# Shaping a minibinder for ribosomal protein bS20

The starting design is an 80-residue helical minibinder that lays its first helix against the helices of its target, the bacterial small ribosomal subunit protein bS20. Every structure and binding effect here is computed rather than measured.

Target sequence: MPVQAAPKKNKSALKRVRQTETRTLKNKSVKSLLKTLAKAVEKEVTNKSAEGAKAALVKAVSAVDKAARKGIIHKNTAARRVAQLTKLVNSMSPSEAA

Starting binder sequence: GKSKVELAIELVDLDWETDDLGEELPEPEAARLRTEFAYLFAMAEPGIKEKLSVAELEALVEAMKALKARVRAIVERYRQ

Modelled complex:
């Protein structure tokens, strides 16, 4: 009897577990990057730096959209997050309120 | 007291943190919680610039914190 039936199933299960864990860690790393970029936007808004906030927003939106194209976050989540940061930056301008 | 901008930042952070945390839930539960978060955030959006008072925004922040705590508790149970 090839013991490999059980070890092969264990190896296959272990391989799938490792692949899932690796994908999960990469996704968490991307999500951590998204939070870092979002915090950069928030910091510029708090500091009332309009040009800095716009520059940070471009980077954050690009990264959020890229994560959605890769399936790391859902498209609806990405759209919500882009809208949130965009409105936050626009809150610095009184003309946006009119 | 916190400004409306500071409260808006808290609402964004809570939404992102809880959505990421909810990724550890089975899809039916995750979808239900995402709907609740979307509702709370939509209720807050006009208040960032417009009609909600600081106190009303603070209440929405507290509601989102409570939802985050619920999600964390459920996620911890599923990690068992």
């Amino acid at each position: 009897m090839p013991v490999q039936a059980a070890p092969k199933k264990n190896k296959s299960a272990l391989k799938r577990v490792r692949q899932t864990e690796t994908r999960t860690l990469k996704n968490k790393s991307v999500k951590s990057l998204l939070k870092t970029l979002a915090k950069a936007v928030e910091k510029e808004v708090t500091n009332k730096s309009a040009e800095g906030a716009k520059a940070a927003l471009v980077k954050a939106v690009s990264a959020v959209d890229k994560a959605a194209r890769k399936g790391i976050i859902h498209k609806n989540t990405a759209a919500r997050r882009v809208a949130q940061l965009t409105k936050l930056v626009n809150s610095m301008s009184p003309s946006e309120a009119a | 007291g916190k400004s409306k901008v500071e409260l808006a930042i808290e609402l964004v952070d809570l939404d992102w943190e809880t959505d990421d945390l909810g990724e550890e839930l089975p899809e039916p539960e995750a979808a239900r919680l995402r709907t609740e978060f979307a509702y709370l955030f939509a209720m807050a959006e006009p208040g960032i610039k417009e009609k909600l008072s600081v106190a009303e925004l603070e209440a929405l922040v507290e509601a989102m914190k409570a939802l985050k705590a619920r999600v964390r508790a459920i996620v911890e149970r599923y990690r068992q």

On that first helix, the binder's Trp16 nestles among target Leu34, Lys35, Ala38, Arg81 and Leu85, with a hydrogen bond to Gln84 and a backbone hydrogen bond to Arg81. Binder Ile9 rests against target Glu42 and Leu88, while binder Val12 and Phe41 lean on target Gln84. The binder's acidic Asp13, Asp15, Asp19, Asp20, Glu23 and Glu45 form salt bridges with the target's lysines and arginines. Each round makes replacements in the running best, which at first is this design.

## Round 1

Can you tell whether changing tryptophan 16 to glutamine improves affinity? Predicted affinity drops sharply. The broad indole ring spans a largely nonpolar patch of the target, and the variant has no reliable bound position. Glutamine can form hydrogen bonds, but probably cannot replace that surface.

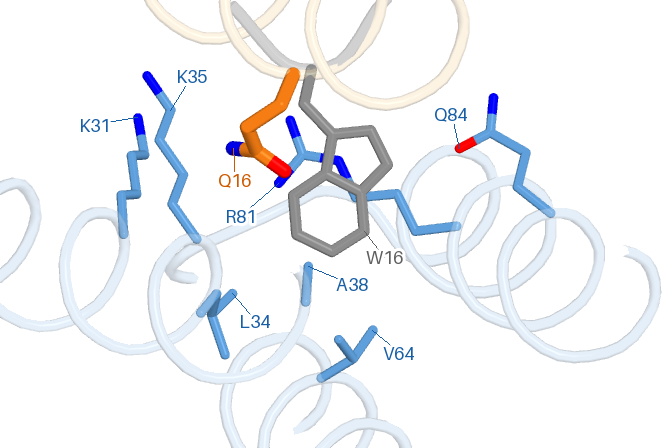
Tryptophan 16 to glutamine is laid onto the earlier pose, with the old side chain gray, the new one orange and target residues, including Leu34, Lys35 and Arg81, blue. Dashes in these pictures mark polar contacts in a single prediction; some don't hold up in repeat predictions, and the text doesn't count them.

## Round 2

Does changing isoleucine 9 to glutamate, tryptophan 16 to methionine and valine 61 to isoleucine make the binder stickier? No, it is predicted to be far less sticky, and no convincing complex forms. The ring is gone, and position 9 would bring a negative charge beside target Glu42. Binder Val61 has no lasting contact to lose, but the three effects cannot be separated.

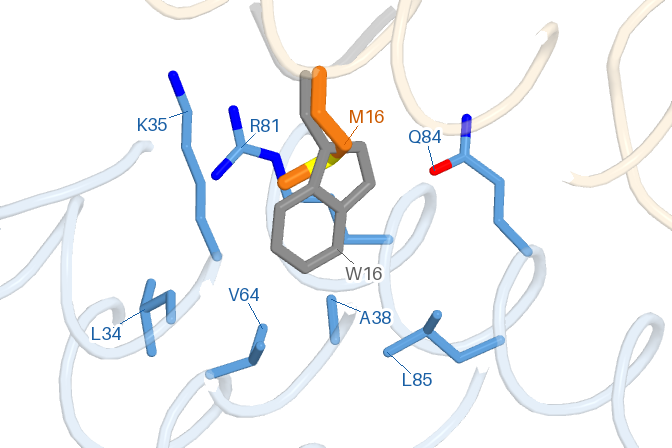
Tryptophan 16 to methionine is overlaid on the earlier pose, among target Leu34, Ala38 and Leu85.

## Round 3

Is changing glutamate 23 to arginine, glutamate 45 to histidine and isoleucine 48 to arginine predicted to strengthen or weaken binding? It is predicted to weaken it greatly, leaving the binder's placement uncertain. The two loop glutamates pair with target Lys31 and Lys87, so removing them while adding arginines plausibly turns attraction into repulsion.

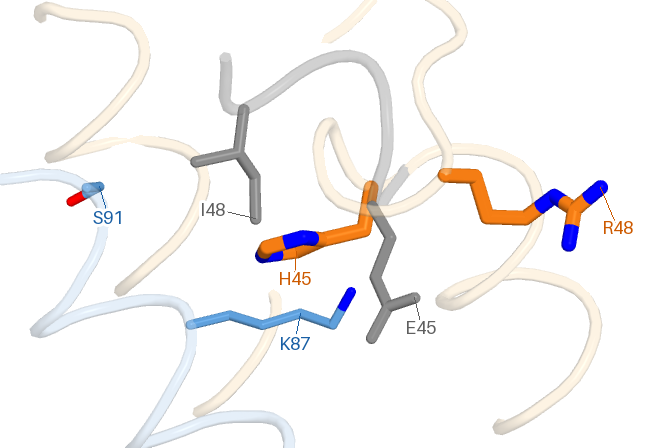
Glutamate 45 to histidine and isoleucine 48 to arginine appear on the earlier pose, beside target Lys87 and Ser91.

## Round 4

How would you summarise the effect of aspartate 19 to glutamate, aspartate 20 to glutamine and glutamate 23 to serine? Modelled binding is reduced. Binder Glu19 keeps the salt bridge to target Arg80 and hydrogen-bonds to Thr77, but now only rests against Arg81. Position 20 loses its bridges to target Lys35 and Arg81, and position 23 its bridge to Lys31. The binder also shifts, rearranging the packing along its first helix. Lost charge pairing is a likely cost.

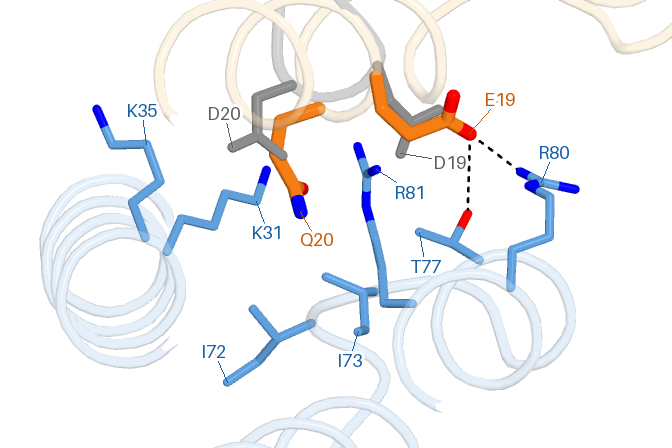
Aspartate 19 to glutamate and aspartate 20 to glutamine are shown with target Lys31, Thr77, Arg80 and Arg81.

## Round 5

Should valine 12 to isoleucine count as a gain-of-binding replacement? Yes, it gains predicted binding. Isoleucine keeps valine's contact with target Gln84 and also reaches Leu88, suggesting that its extra carbon extends the hydrophobic packing. This variant becomes the running best.

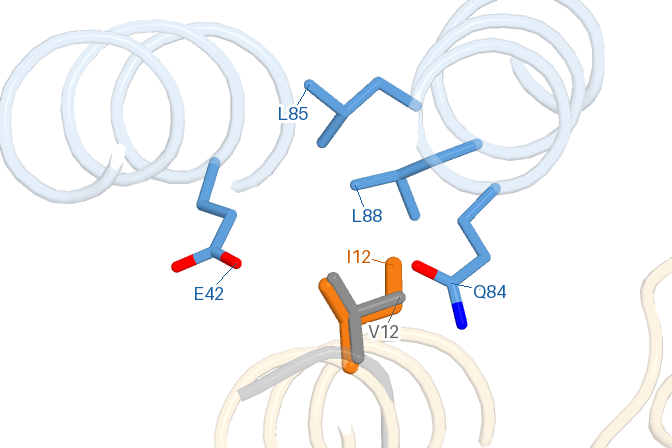
Valine 12 to isoleucine is shown with target Gln84, Leu85 and Leu88.

## Round 6

Would you say that tryptophan 16 to tyrosine improves affinity? No, computed affinity falls steeply, and the binder finds no dependable placement. Tyrosine is aromatic and can donate a hydrogen bond, yet its single ring apparently cannot match the indole's fit between target Leu34, Ala38 and Leu85.

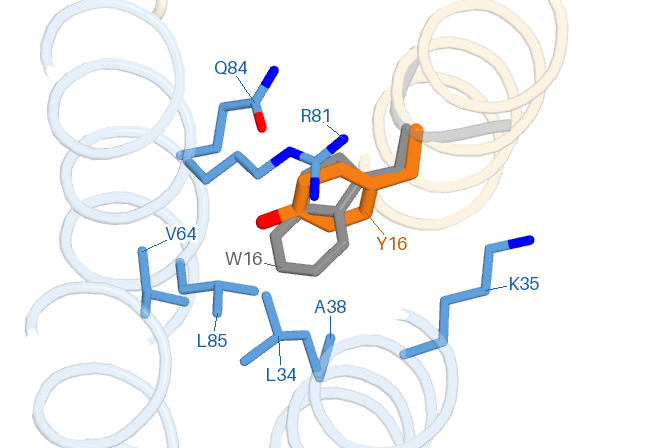
Tryptophan 16 to tyrosine is laid onto the earlier pose, near target Leu34, Ala38 and Gln84.

## Round 7

Does aspartate 19 to glutamate, on its own, make the binder stickier? No, it is modelled as much less sticky. The aspartate forms a salt bridge with target Arg81, whereas the glutamate only grazes Thr77, Arg80 and Arg81 as the binder moves. The charge is unchanged, so the extra length seems to be the trouble in this particular design.

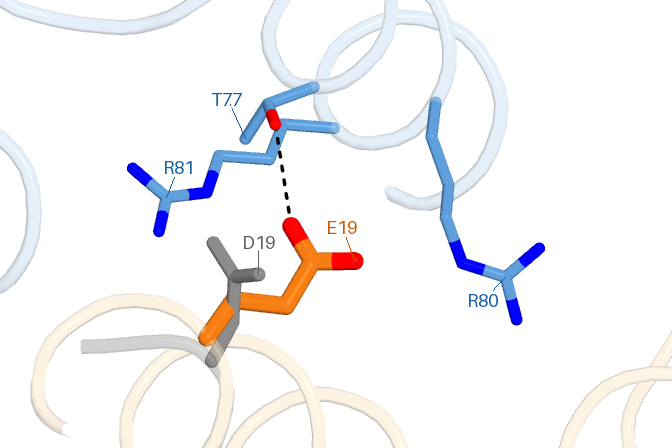
Aspartate 19 to glutamate appears with target Thr77, Arg80 and Arg81.

## Round 8

Is tryptophan 16 to methionine alone expected to strengthen or weaken binding? It is expected to weaken it severely. Methionine still lies against target Lys35, Ala38 and Arg81, but misses Leu34, Leu85 and the hydrogen bond to Gln84. Target Arg81 also trades its salt bridges with binder Asp19 and Asp20 for one with Asp15. Being hydrophobic appears insufficient here.

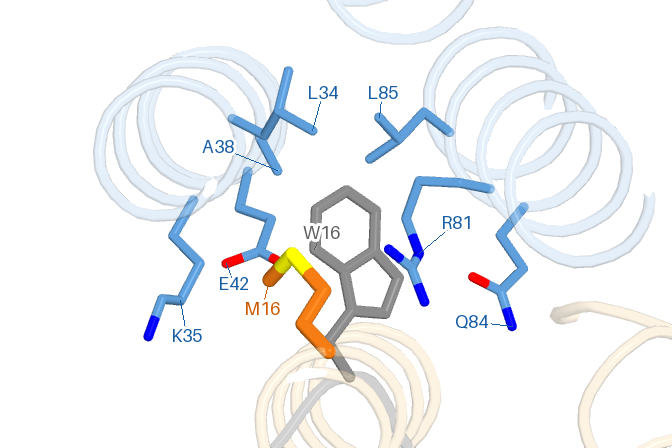
Tryptophan 16 to methionine is shown among target Lys35, Ala38 and Arg81.

## Round 9

What follows from changing aspartate 15 to phenylalanine, tryptophan 16 to glutamine and proline 46 to tyrosine? Predicted binding is greatly reduced, with no trustworthy complex. In the running best, binder Asp15 pairs with target Arg80 and hydrogen-bonds to Gln84, while binder Pro46 sits against target Gln84 and Lys87. Those contacts may matter, though round 1 suggests that losing the tryptophan could suffice.

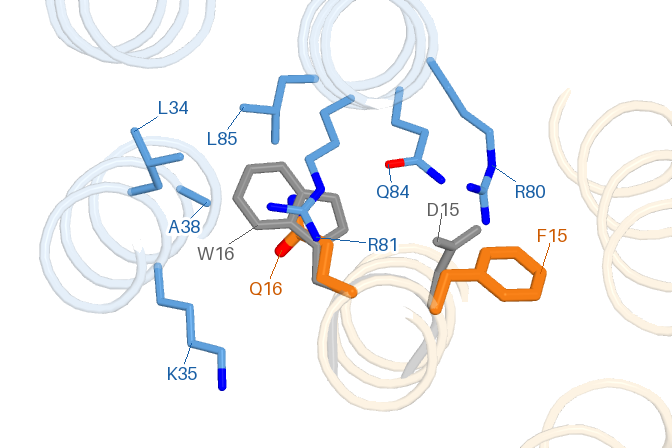
Tryptophan 16 to glutamine and aspartate 15 to phenylalanine are overlaid on the earlier pose, by target Arg80, Arg81 and Gln84.

## Round 10

Is proline 46 to phenylalanine a gain-of-binding replacement? No, it brings a large predicted loss. Proline's contacts with target Gln84 and Lys87 vanish, and phenylalanine finds no stable partner. The binder shifts, and its Trp16 and Asp20 both lose hold of target Lys35. Perhaps this loop cannot seat a bulky ring in the original arrangement.

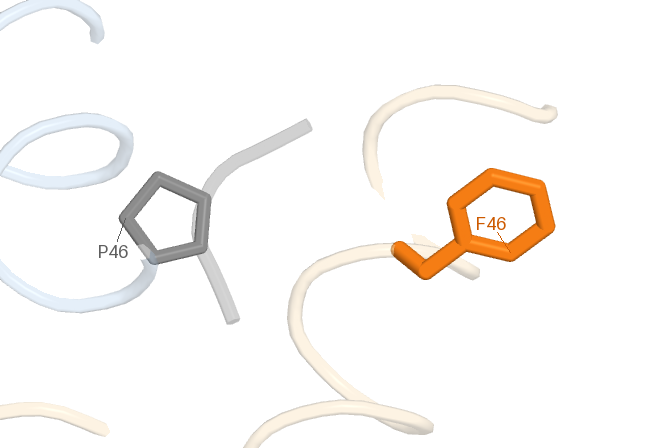
Proline 46 to phenylalanine is shown with the old binder laid onto the new pose and no target residue close enough to draw.

## Round 11

Can you tell whether isoleucine 12 to aspartate, aspartate 15 to tyrosine and tryptophan 16 to aspartate improve affinity? Predicted affinity plunges, and no clear binding mode emerges. Positions 12 and 16 would press charges against the target's leucines, while position 15 can no longer form a salt bridge with target Arg80. Even on a basic target, acids probably cannot stand in for nonpolar packing.

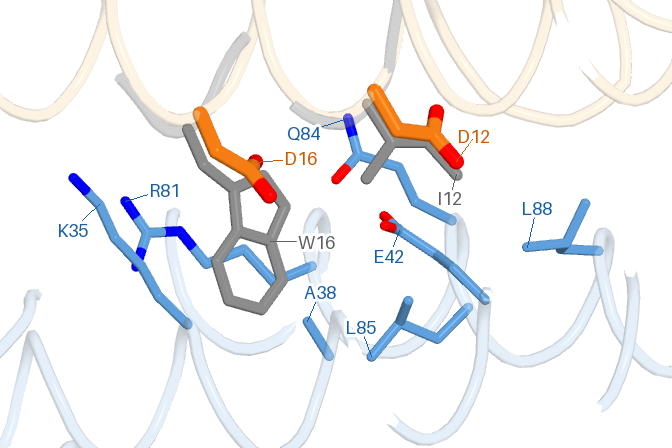
Tryptophan 16 to aspartate and isoleucine 12 to aspartate appear on the earlier pose, near target Ala38, Leu85 and Leu88.

## Round 12

Do arginine 34 to methionine, proline 46 to aspartate and arginine 79 to glutamine make the binder stickier? No, it is predicted to be about equally sticky, so the running best stands. Position 46 loses its contacts with target Gln84 and Lys87, position 34 stays unengaged, and Gln79 just brushes target Lys28. As the binder shifts, its Glu24 pairs with that lysine and its Asp20 meets target Lys31, which may offset the loss.

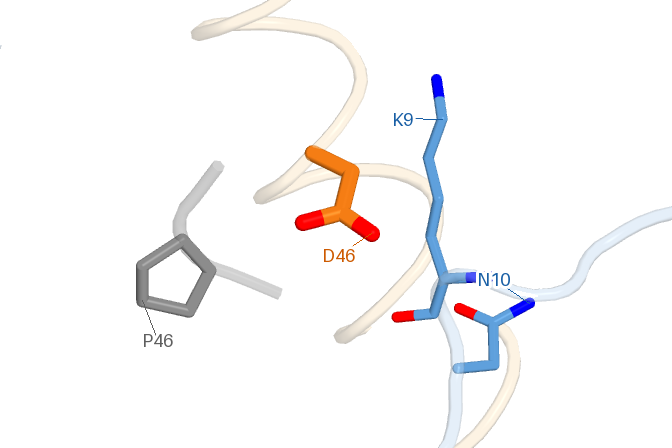
Proline 46 to aspartate is shown near target Lys9 and Asn10, with the old binder laid onto the new pose.

## Round 13

Is isoleucine 12 to leucine predicted to strengthen or weaken binding? Neither; predicted binding stays about the same. Leucine still touches target Gln84 but exchanges Leu88 for Leu85, and one hydrophobic contact seems as useful as the other. The running best keeps isoleucine.

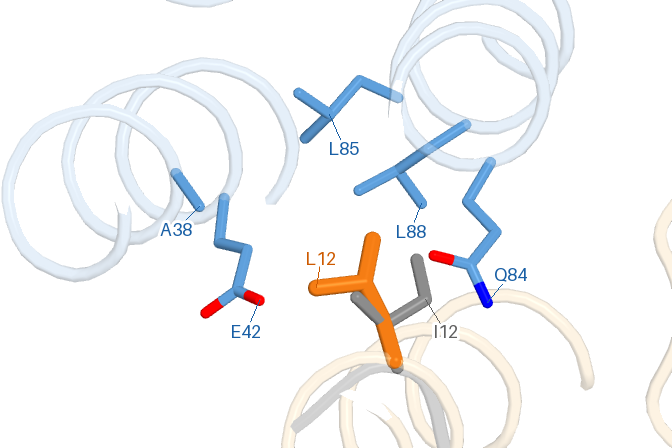
Isoleucine 12 to leucine appears with target Gln84, Leu85 and Leu88.

## Round 14

How would you sum up tryptophan 16 to isoleucine? Computed binding is much reduced. Isoleucine holds none of tryptophan's contacts, the binder moves, and its Asp20 loses the salt bridge to target Arg81. A short, branched side chain presumably cannot span the patch that the indole covers.

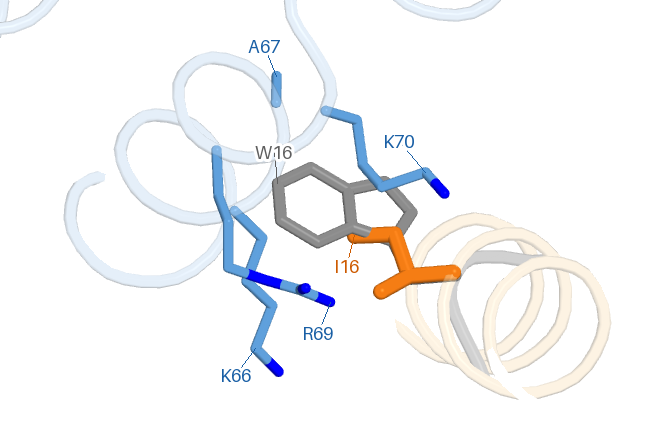
Tryptophan 16 to isoleucine is shown near target Lys66, Arg69 and Lys70, with the old binder laid onto the new pose.

## Round 15

Should phenylalanine 41 to arginine be considered a gain-of-binding replacement? Yes, it gains modelled binding and becomes the running best. Binder Phe41, on the second helix, has no persistent target contact in the preceding best, whereas arginine lies against target Arg80. Binder Asp20 meanwhile gains contact with target Lys31 and loses its bridge to Lys35. Arginines can stack despite their like charges, so the added packing may outweigh the repulsion.

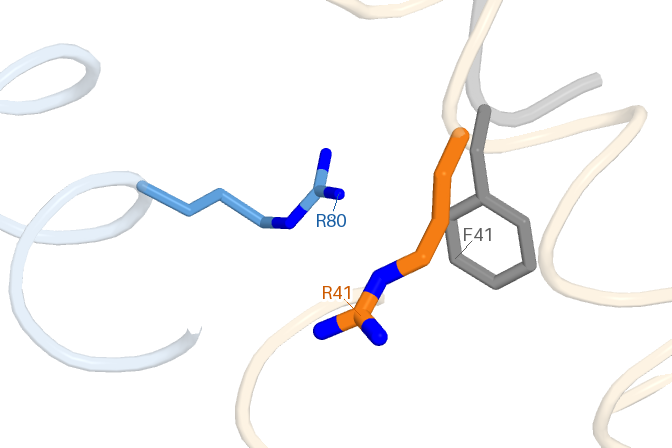
Phenylalanine 41 to arginine is shown beside target Arg80.

## Round 16

Would you say that aspartate 19 to glutamate, glutamate 23 to tryptophan and arginine 79 to glutamine improve affinity? Yes, predicted affinity improves, and all three enter the running best. The contacts do not explain why. Position 19 trades its salt bridge with target Arg81 for glancing contact with Thr77 and Arg81, position 23 loses its bridge to target Lys31, and position 79 remains unengaged. No single replacement earns the credit, but the contrast with round 7 suggests that context matters.

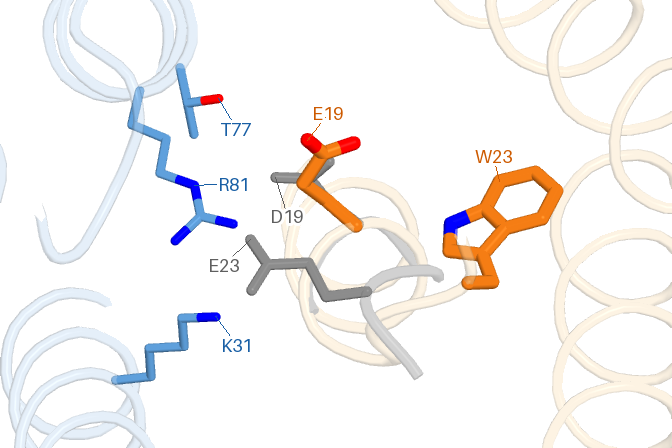
Aspartate 19 to glutamate and glutamate 23 to tryptophan appear with target Lys31, Thr77 and Arg81.

## Round 17

Do isoleucine 12 to arginine, glutamate 17 to asparagine and glutamate 19 to lysine make the binder stickier? No, it is predicted to be far less sticky, with no credible docking. Binder Glu17's salt bridge to target Lys35 is removed, position 12 would carry a charge toward target Leu88, and position 19 would put a lysine near target Arg81. Any of these could contribute.

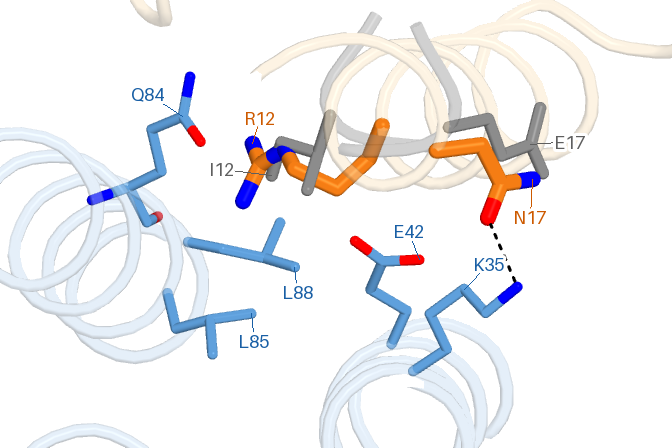
Isoleucine 12 to arginine and glutamate 17 to asparagine are overlaid on the earlier pose, by target Lys35, Gln84 and Leu88.

## Round 18

Is aspartate 13 to proline expected to strengthen or weaken binding? It is expected to weaken it greatly. Aspartate pairs with target Lys39, despite lying near Glu42, while proline merely skims that glutamate. The binder shifts, gaining salt bridges at its Glu19 but losing them at Glu17 and Glu45. Proline lacks a backbone amide hydrogen, so it may also distort the main binding helix.

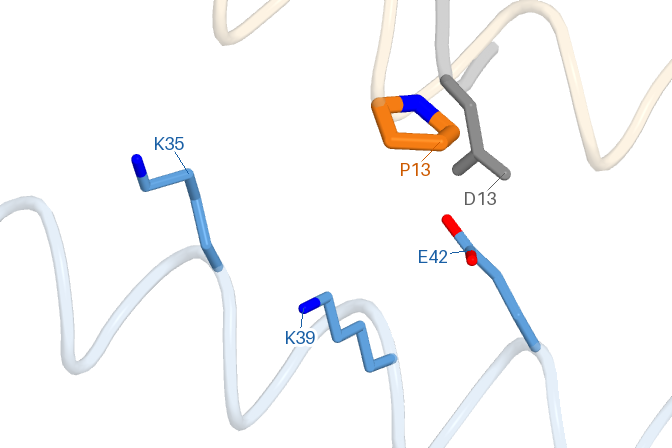
Aspartate 13 to proline is shown with target Lys35, Lys39 and Glu42.

## What this target wants

The best design overall comes from round 16 and is predicted to bind far better than the start. It carries valine 12 to isoleucine, aspartate 19 to glutamate, glutamate 23 to tryptophan, phenylalanine 41 to arginine and arginine 79 to glutamine, and its interface is modelled with confidence.

Final binder sequence: GKSKVELAIELIDLDWETEDLGWELPEPEAARLRTEFAYLRAMAEPGIKEKLSVAELEALVEAMKALKARVRAIVERYQQ

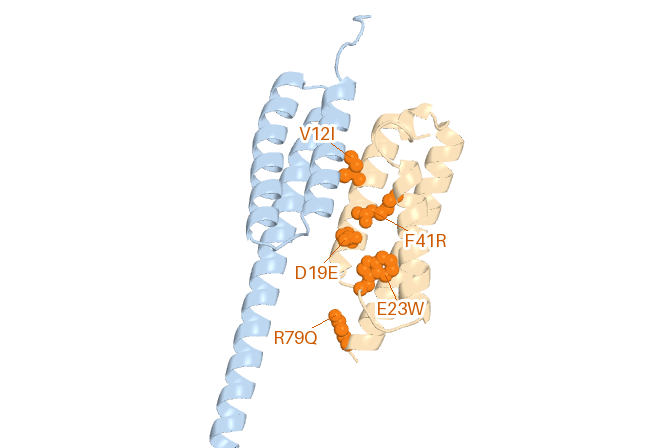
The whole final complex is shown with the target pale blue, the binder pale orange and the side chains that differ from the start as orange spheres.

Above all, the predictions favor tryptophan at binder position 16, covering target Leu34, Lys35, Ala38, Arg81 and Leu85 and hydrogen-bonding to Gln84. Glutamine, tyrosine, methionine and isoleucine each fall far short. One helical turn away, position 12 favors isoleucine or leucine, which reach the target's leucines alongside binder Ile9.

Around this core, the favored design matches acids to the target's bases: binder Asp13, Glu17 and Asp20 pair with target Lys39, Lys35 and Arg81 respectively, and binder Asp15 and Glu45 with target Arg80. Their individual worth is less certain, since most are changed only in combination. Charge is not the whole story, because arginine is favored at position 41 beside target Arg80, and the best design does without salt bridges at positions 19 and 23.

The predictions argue against proline at position 13, phenylalanine at position 46, and combinations that put charges at the nonpolar packing positions or strip away several acids while adding bases. They also favor judging each replacement in context, since glutamate at position 19 fares badly alone in one design yet belongs to the best.